# Tuning a minibinder against a mycobacterial VOC family protein

The target was a VOC (vicinal oxygen chelate) family protein from Mycobacterium sp., and the sequence used may represent a single domain of it. The binding site spanned a helix, nearby strands and the loops beside them, mixing hydrophobic side chains with several acidic ones.

Target sequence: MPLLIGLHHVTVPSSDPVAASDWYVRVFDFAALLIEESENEVTAVLLQHSCGARLLLRRAAEPLATLRGYPLFGLSVANHDELLRWVERLTTFDVEHRGVHQAHLGWAVTVTGPDLVQIQLHTDEGPSGEGK

Starting binder, 67 residues: SKSALIEVWNKSREAIYSAKSKEEAIKALRELLEYIEERAKVSEEYREKKPVMKRMVERVIEYVKRQ

Computed backbone of the complex, before any changes:
């Protein structure tokens, strides 16, 4: 049986990977590892978070055409209290979000990023374990 | 070590976050364009990648103007 050893990255479509990468660095504390270019244009930026998550922001002409309405990926937060701290940060940075909602596997908030990419912050704990 | 493209990108971010105003950020980014010109005189990597570096900083200037 061949082995997979983890999630390497998520590819995020972007109209402007340079501007989008600054947003992910500012909002979520990612760091740029690699910048790809072709014909004197930046075509992609690879970001990595200290938690191990990697995002490949790749230039696309129409990033909304395929992704509208659906969360593209989720990032884990430890628990409901930490999720509330994220909501406070998002509000301070004037980042659009729809508030905390209860999900089957825990608590989540959906965040709107560059190009209207939808991102979920999701707890690792289920609602039954919350605050008991 | 980091590539020259990442160095220029990091300097663009520093210019934005050290600035007290939009105008100050744009001024610092234009100074970064001059820095790229000067580094290209003595660095082969900067000389080779100068067009993409300048384009990248120009896009950051446009981003700042829209904020």
């Amino acid at each position: 049986m061949p082995l997979l050893i983890g999630l390497h990255h998520v590819t995020v479509p972007s109209s402007d990977p340079v501007a989008a990468s600054d947003w992910y660095v500012r909002v979520f504390d990612f760091a740029a590892l690699l910048i790809e270019e072709s014909e004197n244009e930046v075509t992609a930026v690879l970001l990595q978070h200290s938690c191990g998550a990697r995002l490949l922001l790749r230039r696309a002409a129409e990033p909304l055409a395929t992704l509208r309405g659906y969360p593209l990926f989720g990032l884990s937060v430890a628990n409901h209290d930490e999720l509330l701290r994220w909501v406070e940060r998002l509000t301070t940075f004037d980042v659009e979000h729809r508030g905390v909602h209860q999900a089957h596997l825990g608590w989540a908030v959906t965040v709107t990023g560059p190009d209207l990419v939808q991102i979920q912050l999701h707890t690792d704990e289920g609602p039954s374990g919350e605050g008991k | 070590s980091k590539s020259a493209l990442i160095e220029v990108w990091n300097k663009s971010r520093e210019a934005i976050y050290s600035a007290k105003s939009k105008e100050e950020a744009i001024k610092a980014l234009r100074e970064l364009l001059e820095y790229i010109e000067e580094r290209a005189k003595v660095s082969e990597e900067y000389r080779e990648k100068k067009p993409v570096m300048k384009r990248m900083v120009e896009r950051v200037i446009e981003y700042v103007k829209r904020q």

The target's helix supplied V18, A19, S21, D22, V25 and R26, with D16 in the loop just before it. Its strands supplied A32 through I35, along with E37, E41 and V42, and another loop added N40. The binder met this surface with its first and third helices.

A script chose the replacements, making each in the best design so far. All structures and outcomes here came from a structure prediction model, and real binding may differ.

## Mutant 1: R59Q

R59Q, in the binder's third helix, was predicted to impair binding. The arginine had formed salt bridges with the target's D16 and E41, although it also lay near a like charge, the target's own R59. With glutamine, the model could not place the binder confidently. Bridging the acids probably mattered more than any repulsion, and a shorter, neutral side chain could not do that job. The starting design was kept.

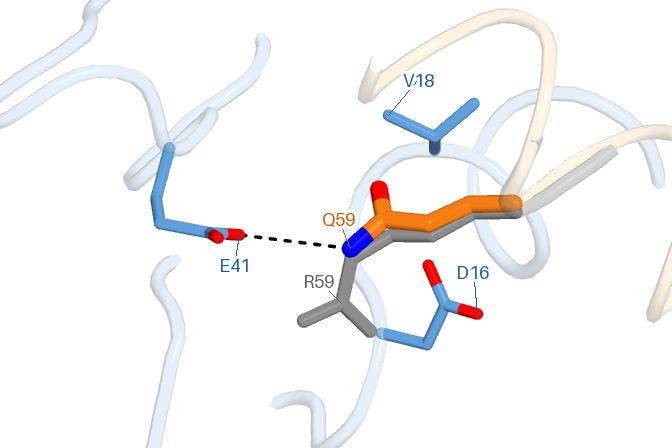
R59Q beside the target's D16, V18 and E41, with the old side chain in gray, the new one in orange and target residues in blue. In every panel, a dashed line is a polar contact in that particular model; the discussion ignores those that don't recur across predictions.

## Mutant 2: Y63R

Y63R, a turn farther along the same helix, made the binder far more likely to bind, by the model. Tyrosine had simply rested against the target's A19. Arginine kept that contact and added a salt bridge to the target's D16, while the binder's Y17 gained packing against the target's D22.

Arginine has a hydrocarbon stem that can lie on a small nonpolar residue and a charged tip that can reach an acid beyond it, which plausibly suited this spot. This mutant became the best design so far.

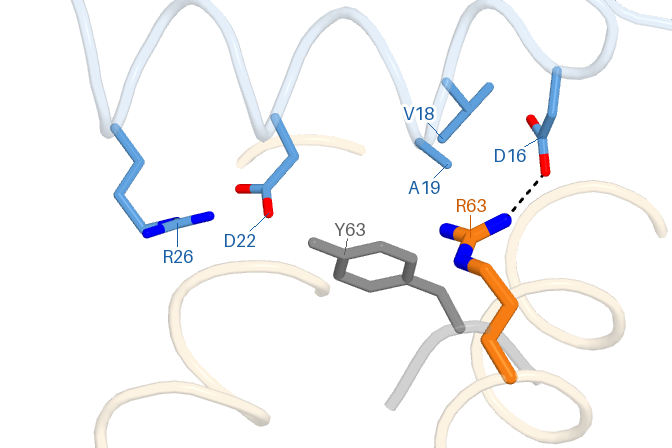
Y63R with the target's D16, V18, A19, D22 and R26.

## Mutant 3: I6V

Predicted binding was about the same after I6V, in the binder's first helix. Isoleucine had packed against L33 and I35 on the target's strand, whereas valine touched A32, L34 and I35. Both side chains are branched and hydrophobic, and the strand seemed to accommodate either. The best design so far retained I6.

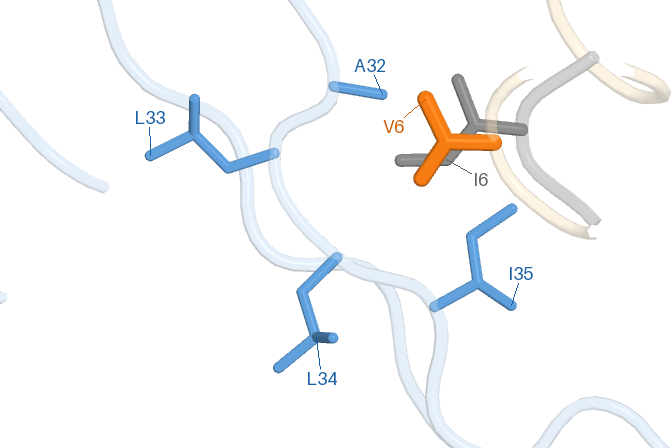
I6V next to the target's A32, L33, L34 and I35.

## Mutant 4: M56S

The model judged M56S, in the third helix, less likely to bind. Methionine had packed against the target's V18, which serine only grazed. A short, polar side chain is poor cover for a valine, so the likely cost was lost hydrophobic packing. Methionine stayed.

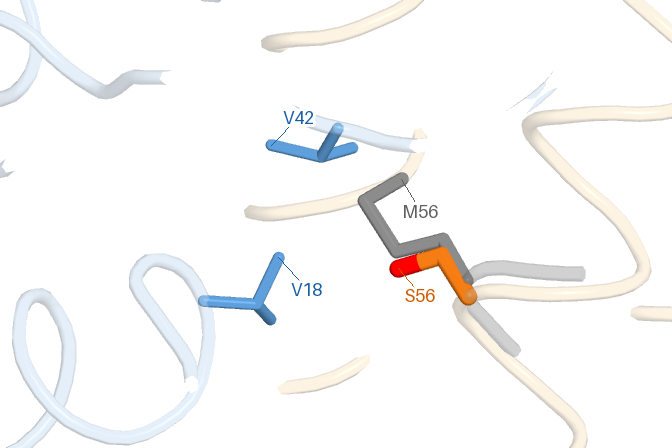
M56S with the target's V18 and V42.

## Mutant 5: V52M

V52M was predicted to impair binding severely. The binder's valine, early in the third helix, had nestled against the target's E37, N40 and E41. Methionine yielded no reliable model of the complex, so there were no new contacts to interpret. One possibility was that its longer chain did not fit where the compact valine had. The replacement was dropped.

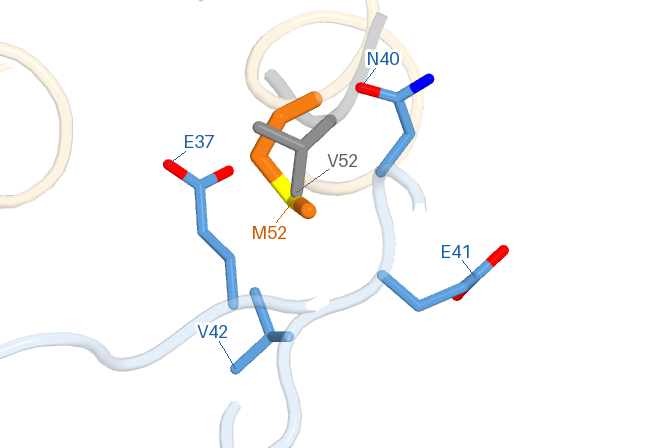
V52M among the target's E37, N40, E41 and V42.

## Mutant 6: V52F

With V52F, the binder was much less likely to bind, according to the model. Valine's snug contact with the target's E37, N40 and E41 again gave way to an uncertain placement. Flexible methionine and rigid phenylalanine are both hydrophobic and both larger than valine, which pointed to limited room as the shared problem. V52 remained.

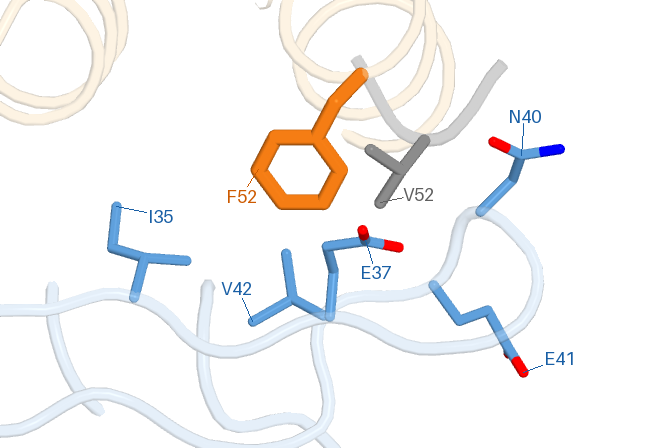
V52F with the target's I35, E37, N40, E41 and V42.

## Mutant 7: L5F

L5F, near the start of the first helix, brought a large drop in predicted binding. Leucine had lain against the target's I35, a natural pairing of aliphatic side chains. With phenylalanine, the model settled on no trustworthy arrangement of the two proteins. The broad, flat ring may have been harder to seat against the strand, and leucine was retained.

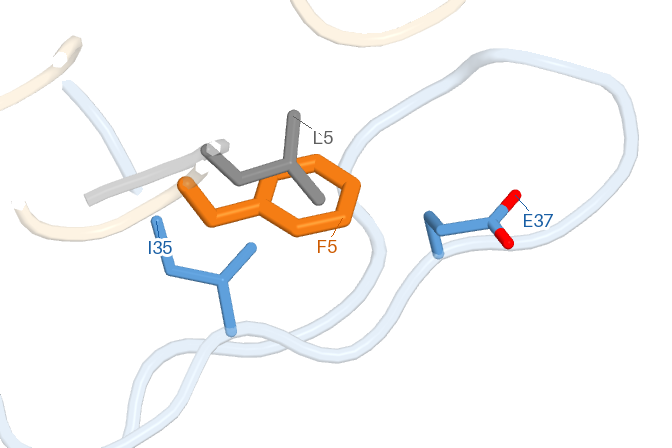
L5F near the target's I35 and E37.

## Mutant 8: R63Q

R63Q was predicted to impair binding greatly. The binder's glutamine still reached the target's D16, but a hydrogen bond took the place of the salt bridge, and the packing on the target's A19 disappeared.

This comparison helped explain position 63. Tyrosine had offered packing alone and glutamine a polar contact alone, and both fell far short of arginine in the predictions. Positive charge combined with reach seemed to be what counted, so R63 was carried forward.

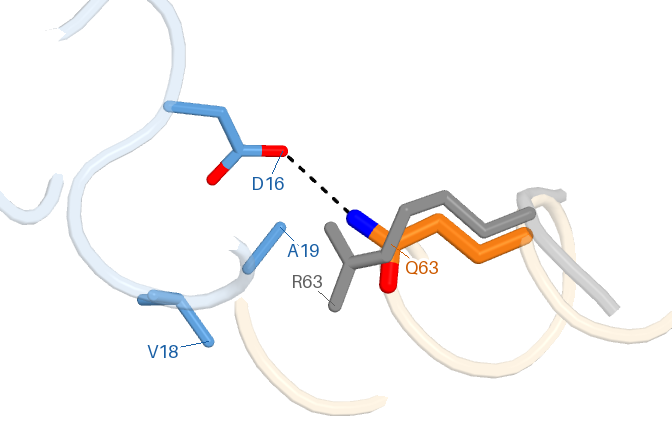
R63Q with the target's D16, V18 and A19.

## Mutant 9: M53A

M53A left predicted binding essentially unchanged. Although this third-helix position adjoined V52, neither methionine nor alanine made a consistent contact with the target. Elsewhere, the binder's I6 picked up the target's A32, and the binder's R13 lost its packing against the target's D22. These shifts had no evident net effect, and the replacement was not adopted.

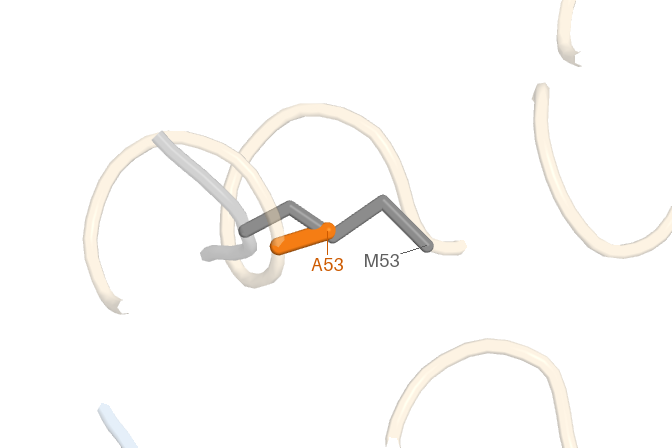
M53A, with no target residue close enough to be drawn.

## Mutant 10: W9F

W9F, in the first helix, was predicted to improve binding. Tryptophan had hydrogen-bonded to the target's S21 and packed against S21, V25, A32 and I35, between the target's helix and strand. Phenylalanine gave up the hydrogen bond but kept all that packing and added the target's V18. The binder's I6 also gained contact with the target's A32.

The patch was mostly hydrophobic, and a smaller, wholly nonpolar ring may have settled into it well enough to outweigh the lost bond. This mutant, carrying both Y63R and W9F, became the best design so far.

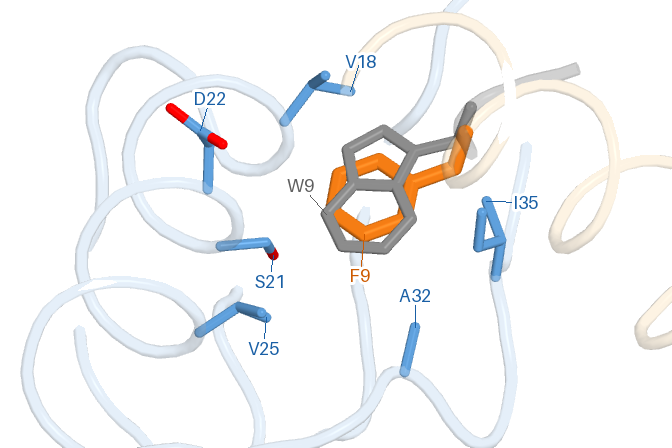
W9F among the target's V18, S21, D22, V25, A32 and I35.

## Mutant 11: S43D

The model saw little difference in binding with S43D. The position lay in a binder loop, where neither serine nor aspartate engaged the target in any lasting way. An added negative charge might have been unwelcome near the site's acids, but this one was apparently too remote to matter. Serine was kept.

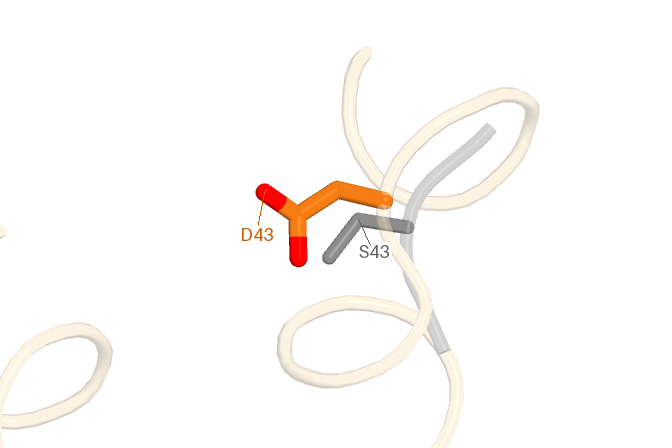
S43D, with no target residue near enough to show.

## Mutant 12: V60A

V60A, in the third helix, left the binder about as likely to bind as before, by the model. Valine had only brushed the target's V18, and alanine lost even that, while the binder's F9 gained contact with the target's D22. Compared with M56, this position seemed to contribute little to covering V18. The best design so far kept V60.

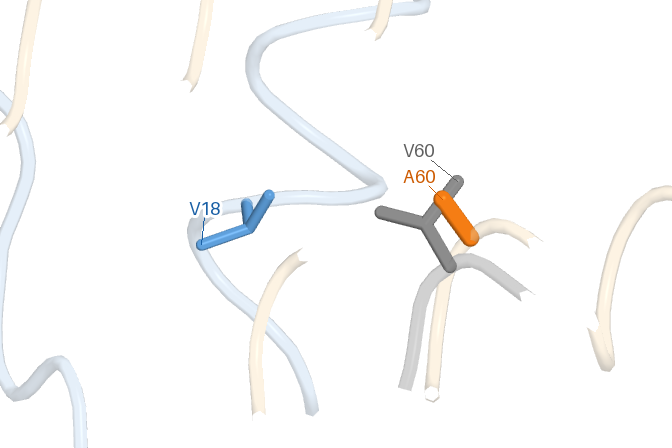
V60A beside the target's V18.

## Mutant 13: L5F

L5F, this time in the design containing F9, was predicted to impair binding sharply. Here the new contacts could be read: phenylalanine kept leucine's contact with the target's I35 and extended to E37. The binder's I6 gained the target's L34, while its P51 lost the target's N40.

The ring may have nudged the binder out of its preferred seating, though the contacts alone did not explain so large a penalty. Touching more of the target was no guarantee of a better prediction. Leucine stayed.

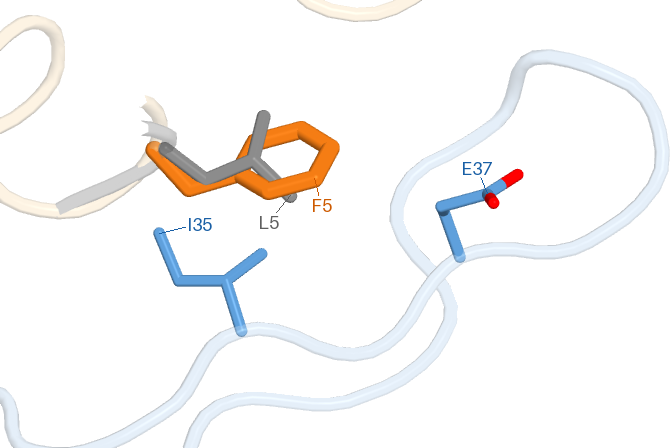
L5F with the target's I35 and E37.

## Mutant 14: S1I

S1I had no appreciable effect on predicted binding. Neither serine nor isoleucine held a contact with the target from the binder's N-terminus. A hydrophobic side chain generally helps only when it has a surface to bury against, and this one appeared to find none. The replacement was set aside.

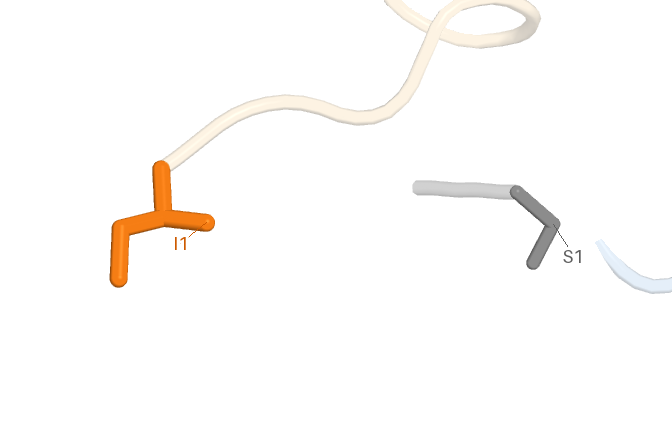
S1I, shown with the old binder laid onto the new pose and no target residue close enough to draw.

## Mutant 15: Y17N

Y17N, in the first helix, made binding less likely in the model. Tyrosine had hydrogen-bonded to the target's D22 and packed against both D22 and R26. Asparagine maintained none of these contacts. It can donate hydrogen bonds too, but it probably lacked the length and the broad face needed here. Tyrosine was retained.

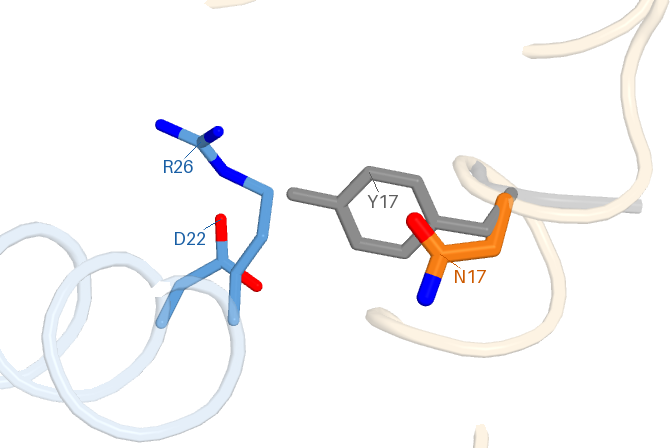
Y17N near the target's D22 and R26.

## Mutant 16: Y17R

Y17R was predicted to impair binding. In principle, arginine could have paired with the target's D22, yet it formed no stable contact, and tyrosine's hydrogen bond and packing were lost. The target's positively charged R26 may have discouraged it.

Since neutral asparagine had also fallen short, the simpler inference was that the aromatic ring and its hydroxyl fitted this spot particularly well. The same tyrosine-to-arginine replacement had helped at position 63, so its value depended on the surroundings. Y17 stayed.

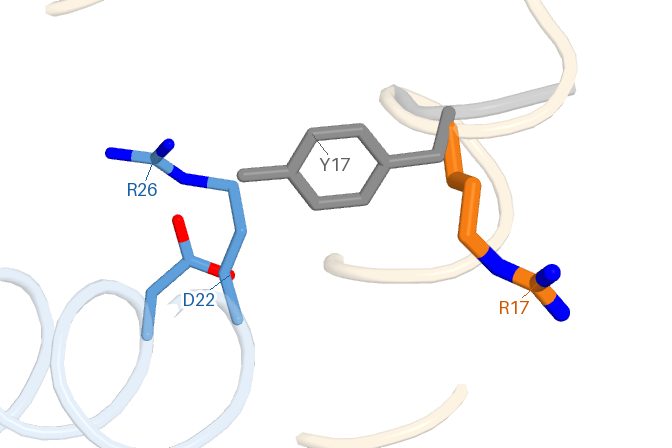
Y17R with the target's D22 and R26.

## Mutant 17: V52Y

V52Y left the binder far less likely to bind, by the model. Where valine had packed against the target's E37, N40 and E41, tyrosine produced no dependable pose. Its hydroxyl might have suited those polar neighbors, but it fared like methionine and phenylalanine, again suggesting that bulk was the obstacle. Valine was kept.

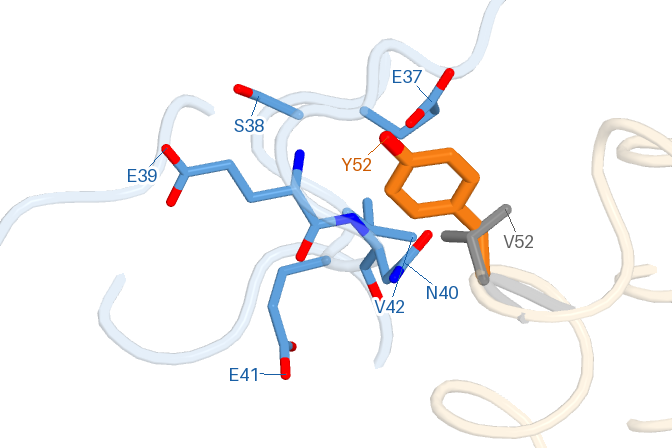
V52Y laid onto the earlier design's pose, with the target's E37, S38, E39, N40, E41 and V42.

## The best design

The best design overall was mutant 10, which differed from the start by Y63R and W9F. It was predicted to be far more likely to bind than the starting design, and its interface was modelled with confidence.

Final binder: SKSALIEVFNKSREAIYSAKSKEEAIKALRELLEYIEERAKVSEEYREKKPVMKRMVERVIERVKRQ

In the final model, the binder's first helix laid K2, L5 and I6 along the target's strand, set F9 between strand and helix, and engaged the target's D22 through R13 and Y17. In the binder's third helix, K49 formed a salt bridge with the target's E37, R55 with E41, and R59 with D16 and E41. The binder's R63 still packed on A19, but its salt bridge to D16 did not register in this model, so that explanation for its benefit remained tentative.

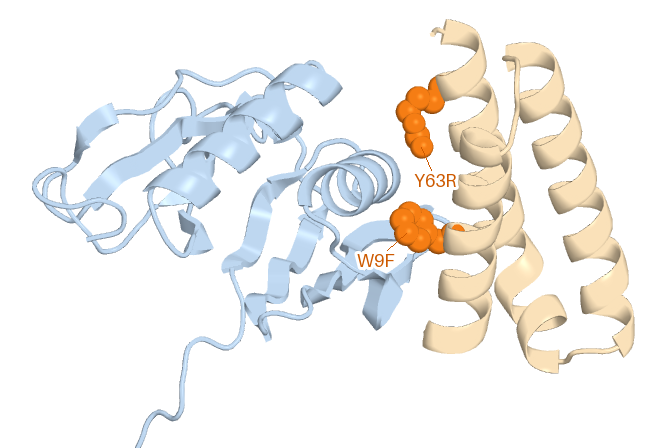
The whole final complex, with the target in pale blue, the binder in pale orange and the side chains changed by W9F and Y63R as orange spheres.

## What this target wants from a binder

The predictions favored a well-fitted hydrophobic center. That meant phenylalanine over tryptophan at binder position 9, leucine at 5 against the target's I35, isoleucine or valine at 6 along the strand, and methionine over serine at 56 to cover the target's V18.

Around that center, they favored arginine at binder positions 59 and 63, near the target's D16, and tyrosine at 17, against its D22 and R26. The binder's R13, K49 and R55 also paired with target acids, though no replacement tested them. Positions 1, 43, 53 and 60 were indifferent to the replacements tried.

The changes to avoid, by the model, were glutamine in place of R59 or R63, asparagine or arginine in place of Y17, and above all extra bulk at positions 5 and 52. The predictions favored keeping leucine at 5 and a compact valine at 52, tucked against the target's E37, N40 and E41.